# Substitutions in a nanobody against a flavodoxin family protein

The target is a flavodoxin family protein from Sutterellaceae.

Target sequence: MKITVLMGSPFMDGNNDKMVRAFIRGAQEAGHEVVRFNVTDMNIEPCTKDYFDKIAKNDGSADTDDMKKILSSILESSVVVFSTPLYYYGMTAQLKAVLDHFNSKRELLMKKPIAAILLANCGGSAPWSMNGIVIHFDCICRFLHWRDGGHALAYGLAEHSIESTGALDQAYQLGLNAAAQVR

Starting nanobody, numbered sequentially along the chain: QVQLQESGGGLVQAGGSLRLSCAASGNTFDILLMGWYRQAPGKERELVASIDSDGYTNYADSVKGRFTISRDNAKNTVYLQMNSLKPEDTAVYYCAAPTLARASGGSGIFKTKAYWGQGTQVTVSS

Here is the predicted structure of the unmutated complex.
């Protein structure tokens, strides 16, 4: 099956990249096709009044070519992965901008049977640190009628290597078992 | 641009051992993961074992404790030591190098791609 990964970190070789690579390894070993989008390398701006004016025209002019590629990949996928470090207790601004552009295909996205997966990491060790992003992810899934396919959450990375946390194995297992999350 | 060559298959009695080798040649710079898959007649291809460049391994439940994957990074070669072989292990064994390749059509887009060997037959007689 096809899987879309939205990698929201501005650091292409950091902890978030490691989690995405572990997920992709599991997914490839299970025979899935993965398309990875490093969204910070793409031309996707916050939604403006001009964006909404273009939405009202309903002529396909609202989304950039880069956003069209992301939306096409999602609409061909059974699993969508949101991968992000915790930037001020939420997604990176770059990943959030991608999500805001789901508006252009909202009804098609809501009708697609998708399982969504969250990969997140943070520097802090407090168990509440990820509460906000997990609740936000839950709200997105509920709104889009997408199944919550699971999370891999890495805490304490200011003090510990990600390799010592078990999060890479969790991400790997989510990739390996992704088909079980789809209805 | 990447070629995978398997060797070491053959016929062996149940309880015996075999060692498979897979050598990668060509442009191998981006190959960080290599593995073995097998396909028995009438069945889907399944993962047997994998190893990345850091030595992290994974095994199918059916082979844990009997098979060992190892890697020689200097030779771009992986090995599968198969011990305590059972008739159920009879299959064509394929070496694979899954990778993440840059996709056409813009920056920041990557797709999974896999390089495959031609396969080597392993037959375990009872």
């Amino acid at each position: 099956m096809k899987i879309t990964v939205l990698m929201g970190s501005p650091f292409m070789d950091g902890n978030n990249d490691k989690m995405v690579r572990a997920f992709i390894r599991g997914a490839q070993e299970a025979g899935h096709e993965v398309v990875r989008f490093n969204v910070t390398d793409m031309n996707i701006e916050p939604c403006t009044k001009d964006y909404f004016d273009k939405i009202a025209k309903n002529d396909g002019s609202a989304d950039t070519d880069d956003m069209k590629k992301i939306l096409s990949s999602i609409l061909e996928s059974s699993v969508v992965v949101f991968s992000t470090p915790l930037y001020y207790y939420g997604m990176t601004a770059q990943l959030k901008a991608v999500l805001d552009h789901f508006n252009s295909k909202r009804e098609l996205l809501m009708k697609k049977p998708i399982a969504a997966i969250l990969l997140a990491n943070c520097g802090g060790s407090a168990p509440w640190s990820m509460n906000g992003i997990v609740i936000h992810f839950d709200c997105i899934c509920r709104f889009l009628h997408w199944r919550d396919g699971g999370h891999a959450l890495a805490y304490g990375l200011a003090e510990h290597s990600i390799e010592s946390t078990g999060a890479l194995d969790q991400a790997y297992q989510l990739g390996l078992n992704a088909a079980a999350q789809v209805r | 641009q990447v070629q995978l060559q398997e060797s070491g298959g053959g016929l062996v009695q149940a309880g015996g051992s075999l060692r498979l080798s897979c050598a990668a040649s060509g442009n191998t710079f981006d190959i960080l993961l290599m593995g073995w898959y097998r396909q028995a007649p009438g069945k889907e291809r399944e993962l047997v074992a994998s190893i990345d460049s850091d030595g992290y391994t994974n095994y199918a439940d059916s082979v844990k404790g009997r098979f060992t994957i190892s890697r020689d990074n200097a030779k771009n070669t992986v090995y599968l030591q198969m011990n305590s072989l059972k008739p159920e292990d009879t299959a064509v064994y394929y070496c694979a190098a899954p990778t993440l390749a840059r996709a056409s059509g813009g920056s920041g887009i990557f797709k999974t791609k896999a390089y495959w060997g031609q396969g080597t037959q392993v037959t375990v007689s009872s």

However plausible, all structures and binding effects here are predictions, not measurements.

## Step 1: I51T and G106L

Q: Binder I51 (CDR2) grazes target R25, and binder G106 (CDR3) grazes target K69. What do I51T and G106L do together?

A: Predicted binding is reduced, and the starting sequence remains the parent. No reliable pose emerges, so neither substitution can be singled out.

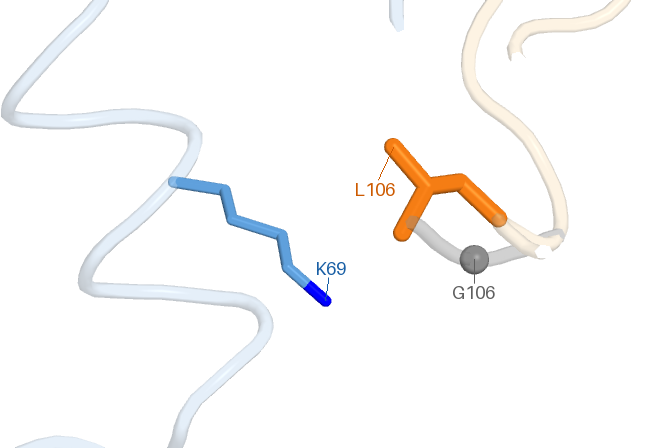
G106L near target K69, with the old side chain gray, the new one orange and target residues blue. Each close-up shows one of several predicted models, with close polar atoms joined by dashes; the text follows the consensus of the predictions, so the two can differ.

## Step 2: L33F and Y56Q

Q: Binder L33 (CDR1) and Y56 (CDR2) rest against R25 in a target helix, and Y56 also makes a backbone hydrogen bond to it. How do L33F and Y56Q fare?

A: The variant is a better predicted binder and becomes the parent sequence. F33 spans target R25, Q28 and E29, while Q56 keeps only the hydrogen bond. Binder T99 loses its bond to Q28. Broader coverage of the helix may explain the gain, but the substitutions are not tested separately.

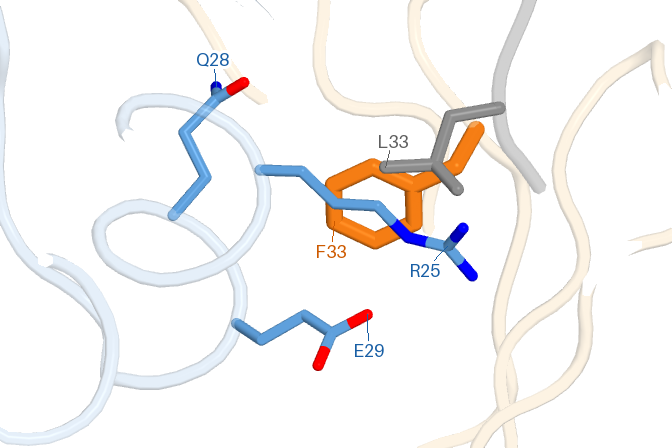
L33F beside target R25, Q28 and E29.

## Step 3: G106Y

Q: Binder G106 only skims target K69. What happens with G106Y?

A: Predicted binding is essentially unchanged, and the parent stays. Y106 lies against K69, but binder G105 loses its backbone hydrogen bond to that lysine, perhaps an even trade.

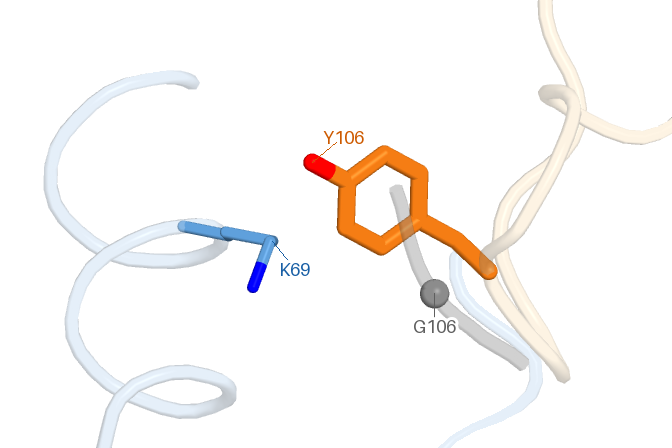
G106Y beside target K69.

## Step 4: S107E

Q: Binder S107 (CDR3) has marginal contact with target D41 and M42. What is the effect of S107E?

A: The substitution is computed to be neutral and is not kept. E107 brings negative charge close to D41, and binder I109 leaves target K69. Binder T99 regains its bond to target Q28, possibly compensating.

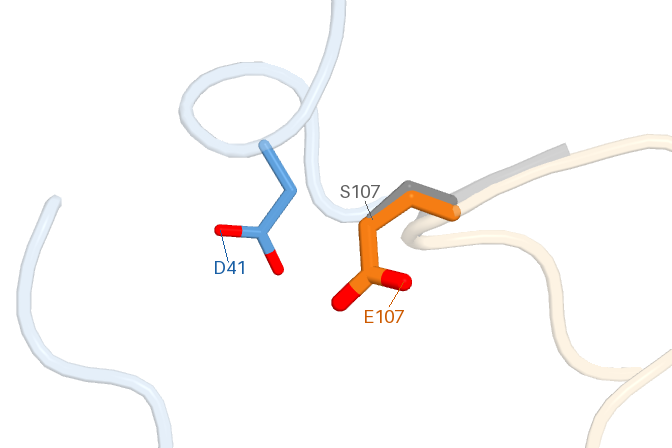
S107E near target D41.

## Step 5: S50D

Q: Binder S50 (CDR2) hydrogen-bonds to target R25 and E29. How does S50D compare?

A: It is about level with the parent, which is retained. D50 forms a salt bridge and backbone hydrogen bond with R25 but sits near the negative E29. Attraction and repulsion probably cancel.

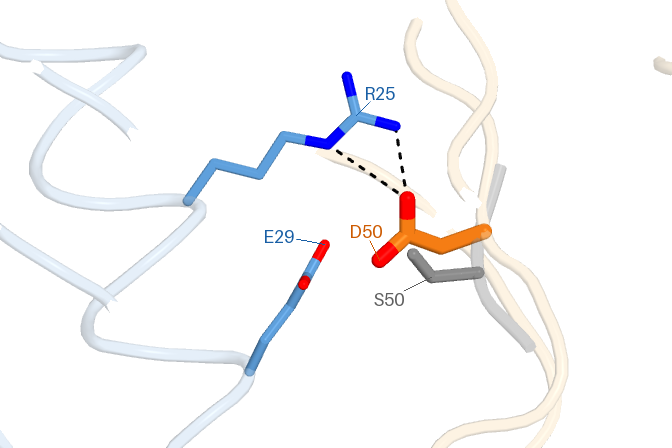
S50D beside target R25 and E29.

## Step 6: T57Q and L100V

Q: Binder T57 (CDR2) brushes target R25, while binder L100 (CDR3) leans on target I24. What follows from T57Q with L100V?

A: The pair is predicted to diminish binding and is dropped. Q57 finds no stable partner, and the shorter V100 scarcely reaches target I24 and Q28. Lost hydrophobic contact is a plausible cause, though either substitution could contribute.

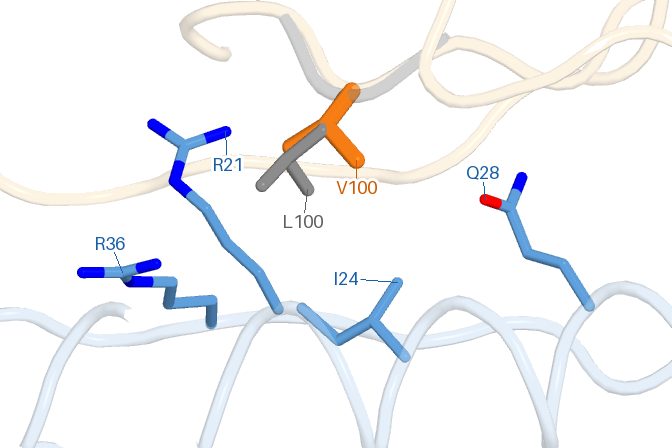
L100V near target R21, I24, Q28 and R36.

## Step 7: S107D

Q: Binder S107 sits at the fringe of target D41 and M42. What does S107D do?

A: Predicted binding hardly moves, so serine stays. D107 is just as peripheral, and hydrogen bonds gained elsewhere bring no clear benefit. With step 4, this suggests little depends on this side chain.

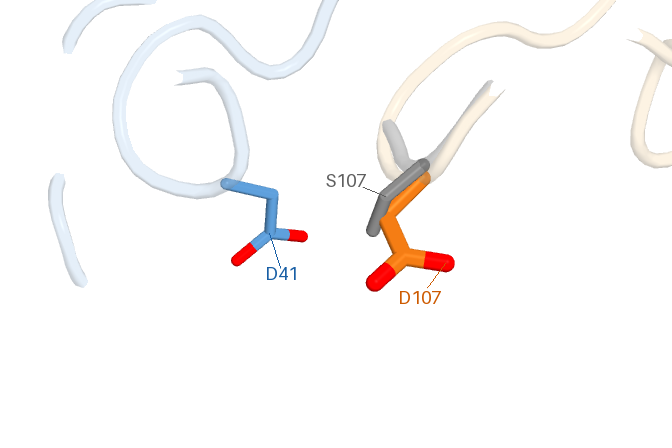
S107D near target D41.

## Step 8: T99I

Q: In the parent, binder T99 (CDR3) only grazes target Q28. Does T99I matter?

A: The variant is a comparable predicted binder and is set aside. I99 also makes only glancing contact, so its hydrophobic side chain probably has little to bury against.

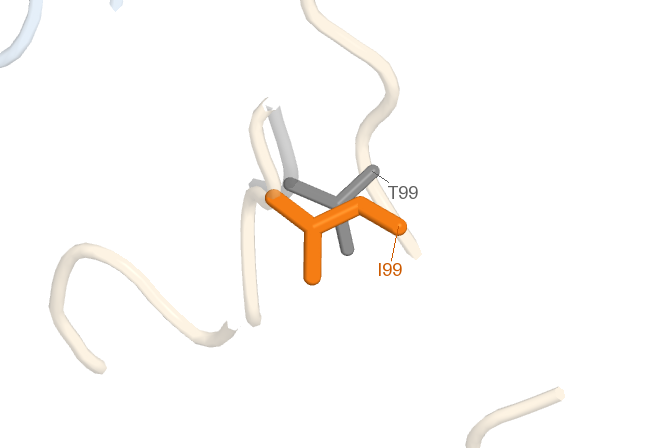
T99I, with no target residue close enough to be drawn.

## Step 9: F110W

Q: Binder F110 (CDR3) pairs backbones with R36 in a target strand and rests on neighboring N38. How does F110W fare?

A: Predicted binding is about the same, and F110 stays. W110 shifts its packing to R36 and preserves the backbone bond, which may matter more than ring size.

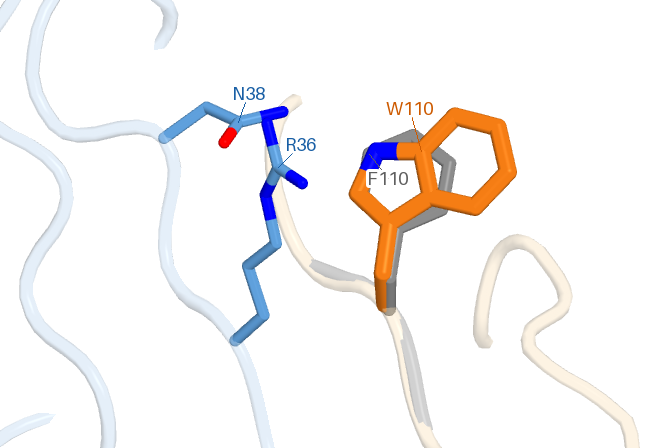
F110W beside target R36 and N38.

## Step 10: N58Y

Q: Binder N58 (CDR2) hydrogen-bonds to target E29 and Y172. What comes of N58Y?

A: The substitution is computed to be unfavorable and is discarded. Y58 lies against target R25 and Y172 but makes neither hydrogen bond, and binder D52 loses its packing on R25. A compact polar side chain seems to suit this spot better.

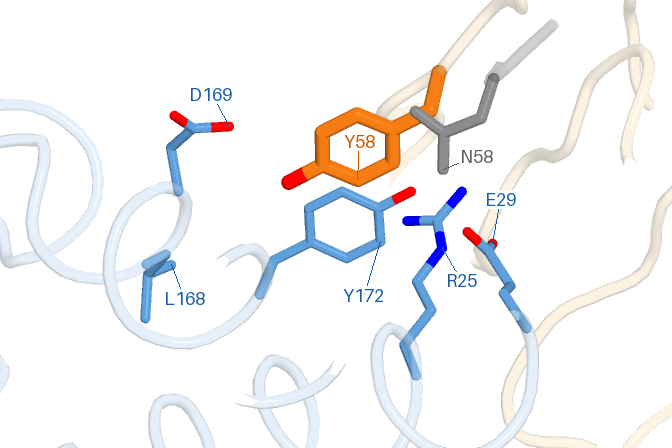
N58Y among target R25, E29, L168, D169 and Y172.

## Step 11: P98F

Q: Binder P98 (CDR3) sits against target Q28. What does P98F bring?

A: Predicted binding is improved, and F98 joins the parent sequence. It still contacts Q28, and binder N58 now packs against target Y172. The ring may cover Q28 more fully, or removing proline may relax the loop; the contacts alone do not settle it.

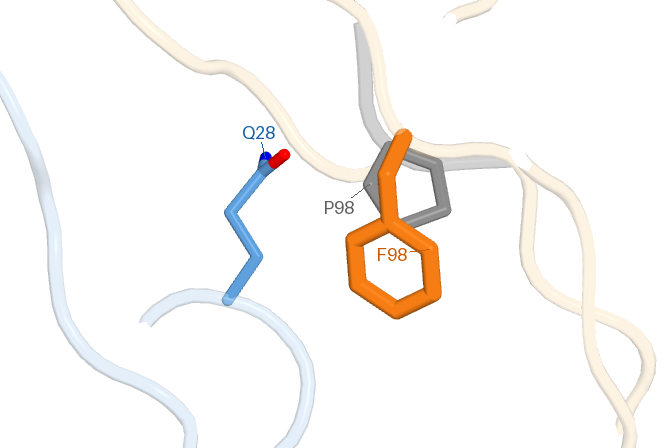
P98F beside target Q28.

## Step 12: D52S and I109L

Q: Binder D52 (CDR2) forms a salt bridge with target R25, and binder I109 (CDR3) nestles against target F37, M42 and K69. How do D52S and I109L perform?

A: This is a poorer predicted binder, so the parent stands. S52 cannot form the salt bridge, binder S50 loses its hydrogen bond to R25, and L109 retains only F37. Losses at either site could be responsible.

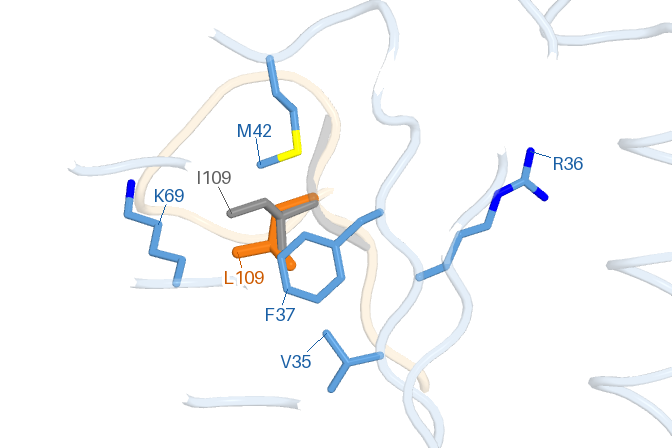
I109L near target V35, R36, F37, M42 and K69.

## Step 13: F110Y

Q: Binder F110 contacts target N38 and the backbone of R36. What is the result of F110Y?

A: Predicted binding is unchanged or nearly so, and the substitution is not adopted. Y110 reproduces both contacts, and its hydroxyl apparently adds nothing.

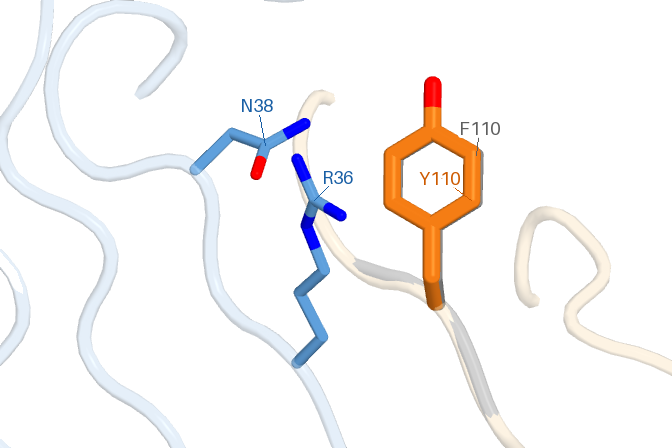
F110Y beside target R36 and N38.

## Step 14: T57S and I109Y

Q: Binder T57 skims target R25, and binder I109 contacts target F37, M42 and K69. Where do T57S and I109Y lead?

A: The pair is inferior by the score and is left behind. S57 remains marginal, while Y109 gains target V35 but loses M42. As in step 12, losing M42 accompanies a decline, hinting that isoleucine fits best, although both steps include a second substitution.

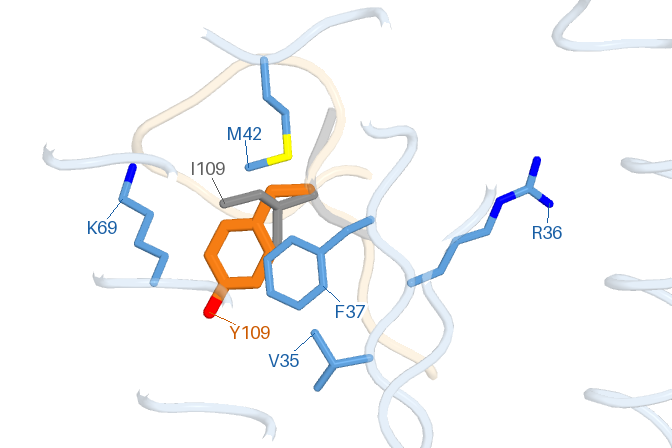
I109Y near target V35, R36, F37, M42 and K69.

## Step 15: T112M

Q: Binder T112 (CDR3) touches target Q28 and V34, hydrogen-bonding to the V34 backbone through both its own backbone and its hydroxyl. What about T112M?

A: Predicted binding is reduced, so threonine stays. M112 packs against target I24 and Q28 but loses both bonds, and binder F33 and Y37 lose contacts with target E29. The small hydroxyl-bearing side chain likely helps anchor CDR3 to the strand.

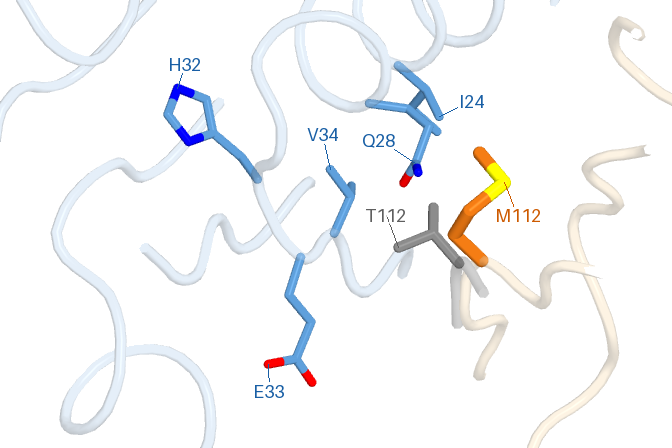
T112M near target I24, Q28, H32, E33 and V34.

## Step 16: G108V and I109L

Q: Binder G108 (CDR3) pairs backbones with target N38, and binder I109 rests on target F37, M42 and K69. What happens with G108V and I109L?

A: The pair is predicted to diminish binding sharply and is rejected. The complex can no longer be modelled reliably. Since I109L still allowed a pose in step 12, suspicion falls on G108V, though it is not tested alone. Valine may crowd the strand or disfavor a backbone shape that glycine permits.

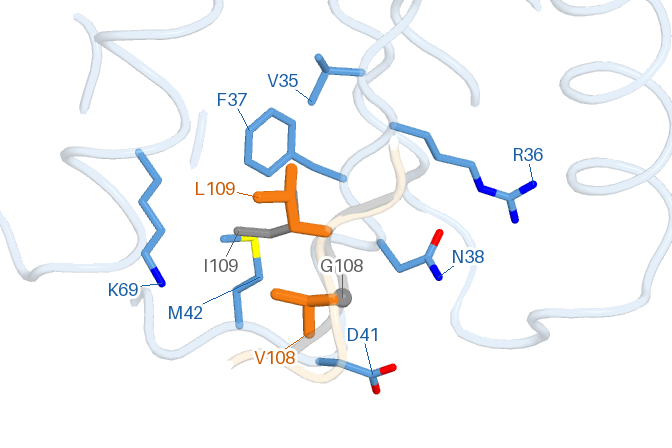
G108V and I109L near target V35, R36, F37, N38, D41, M42 and K69.

## Step 17: L32W

Q: Binder L32 (CDR1) leans on target R21. How does L32W fare?

A: The substitution is computed to be favorable and is kept. W32 spreads over target R21, I24, R25 and Q28 and hydrogen-bonds to Q28. Its broad ring and polar NH probably suit this mixed helical surface, outweighing the contact binder L100 loses with I24.

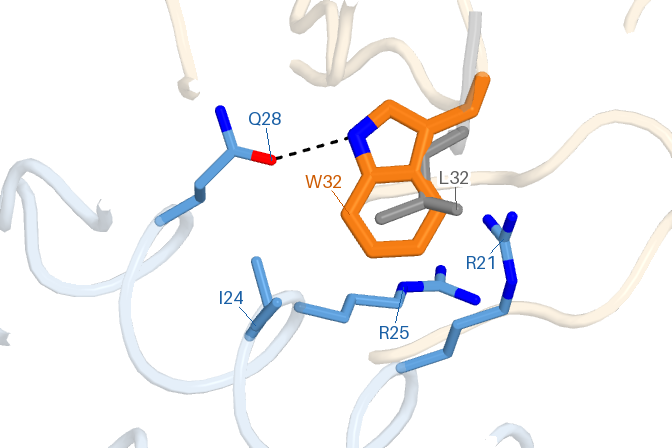
L32W beside target R21, I24, R25 and Q28.

## What this target wants

The best design carries L32W, L33F, Y56Q and P98F. It has a confidently modelled interface and is a far better predicted binder than the starting nanobody.

Final sequence: QVQLQESGGGLVQAGGSLRLSCAASGNTFDIWFMGWYRQAPGKERELVASIDSDGQTNYADSVKGRFTISRDNAKNTVYLQMNSLKPEDTAVYYCAAFTLARASGGSGIFKTKAYWGQGTQVTVSS

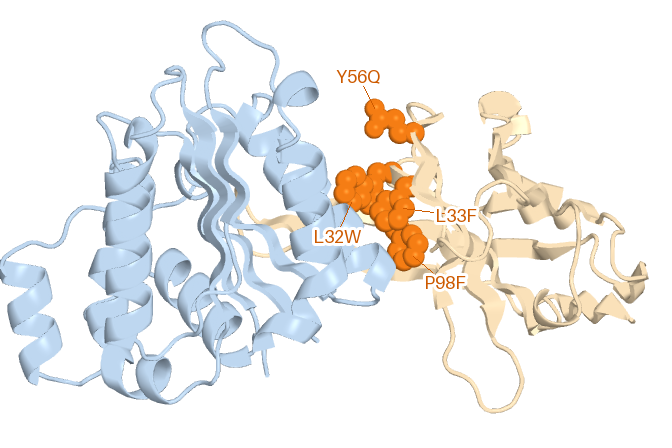
The whole final complex, with the target pale blue, the binder pale orange and side chains that differ from the start as orange spheres.

Along the target helix from R21 to E29, the predictions favor aromatic side chains at binder positions 32, 33 and 98, although F33 is only tested together with Q56. Beside them, they favor compact polar binder residues: D52 for the salt bridge to target R25, S50 for hydrogen bonds to R25 and E29, and N58 against E29 and Y172.

Along target V34 to N38, they favor preserving the backbone bonds from binder G108, F110 and T112. Binder position 110 accepts all three aromatics tried, while isoleucine appears best at 109, against target F37, M42 and K69.

The predictions argue against bulky replacements at binder 58 and 112 and, less certainly, against replacing G108, I109 or D52. Negative charge near target E29 or D41 brings no predicted gain, nor do the single substitutions tried at the peripheral binder positions 99, 106 and 107.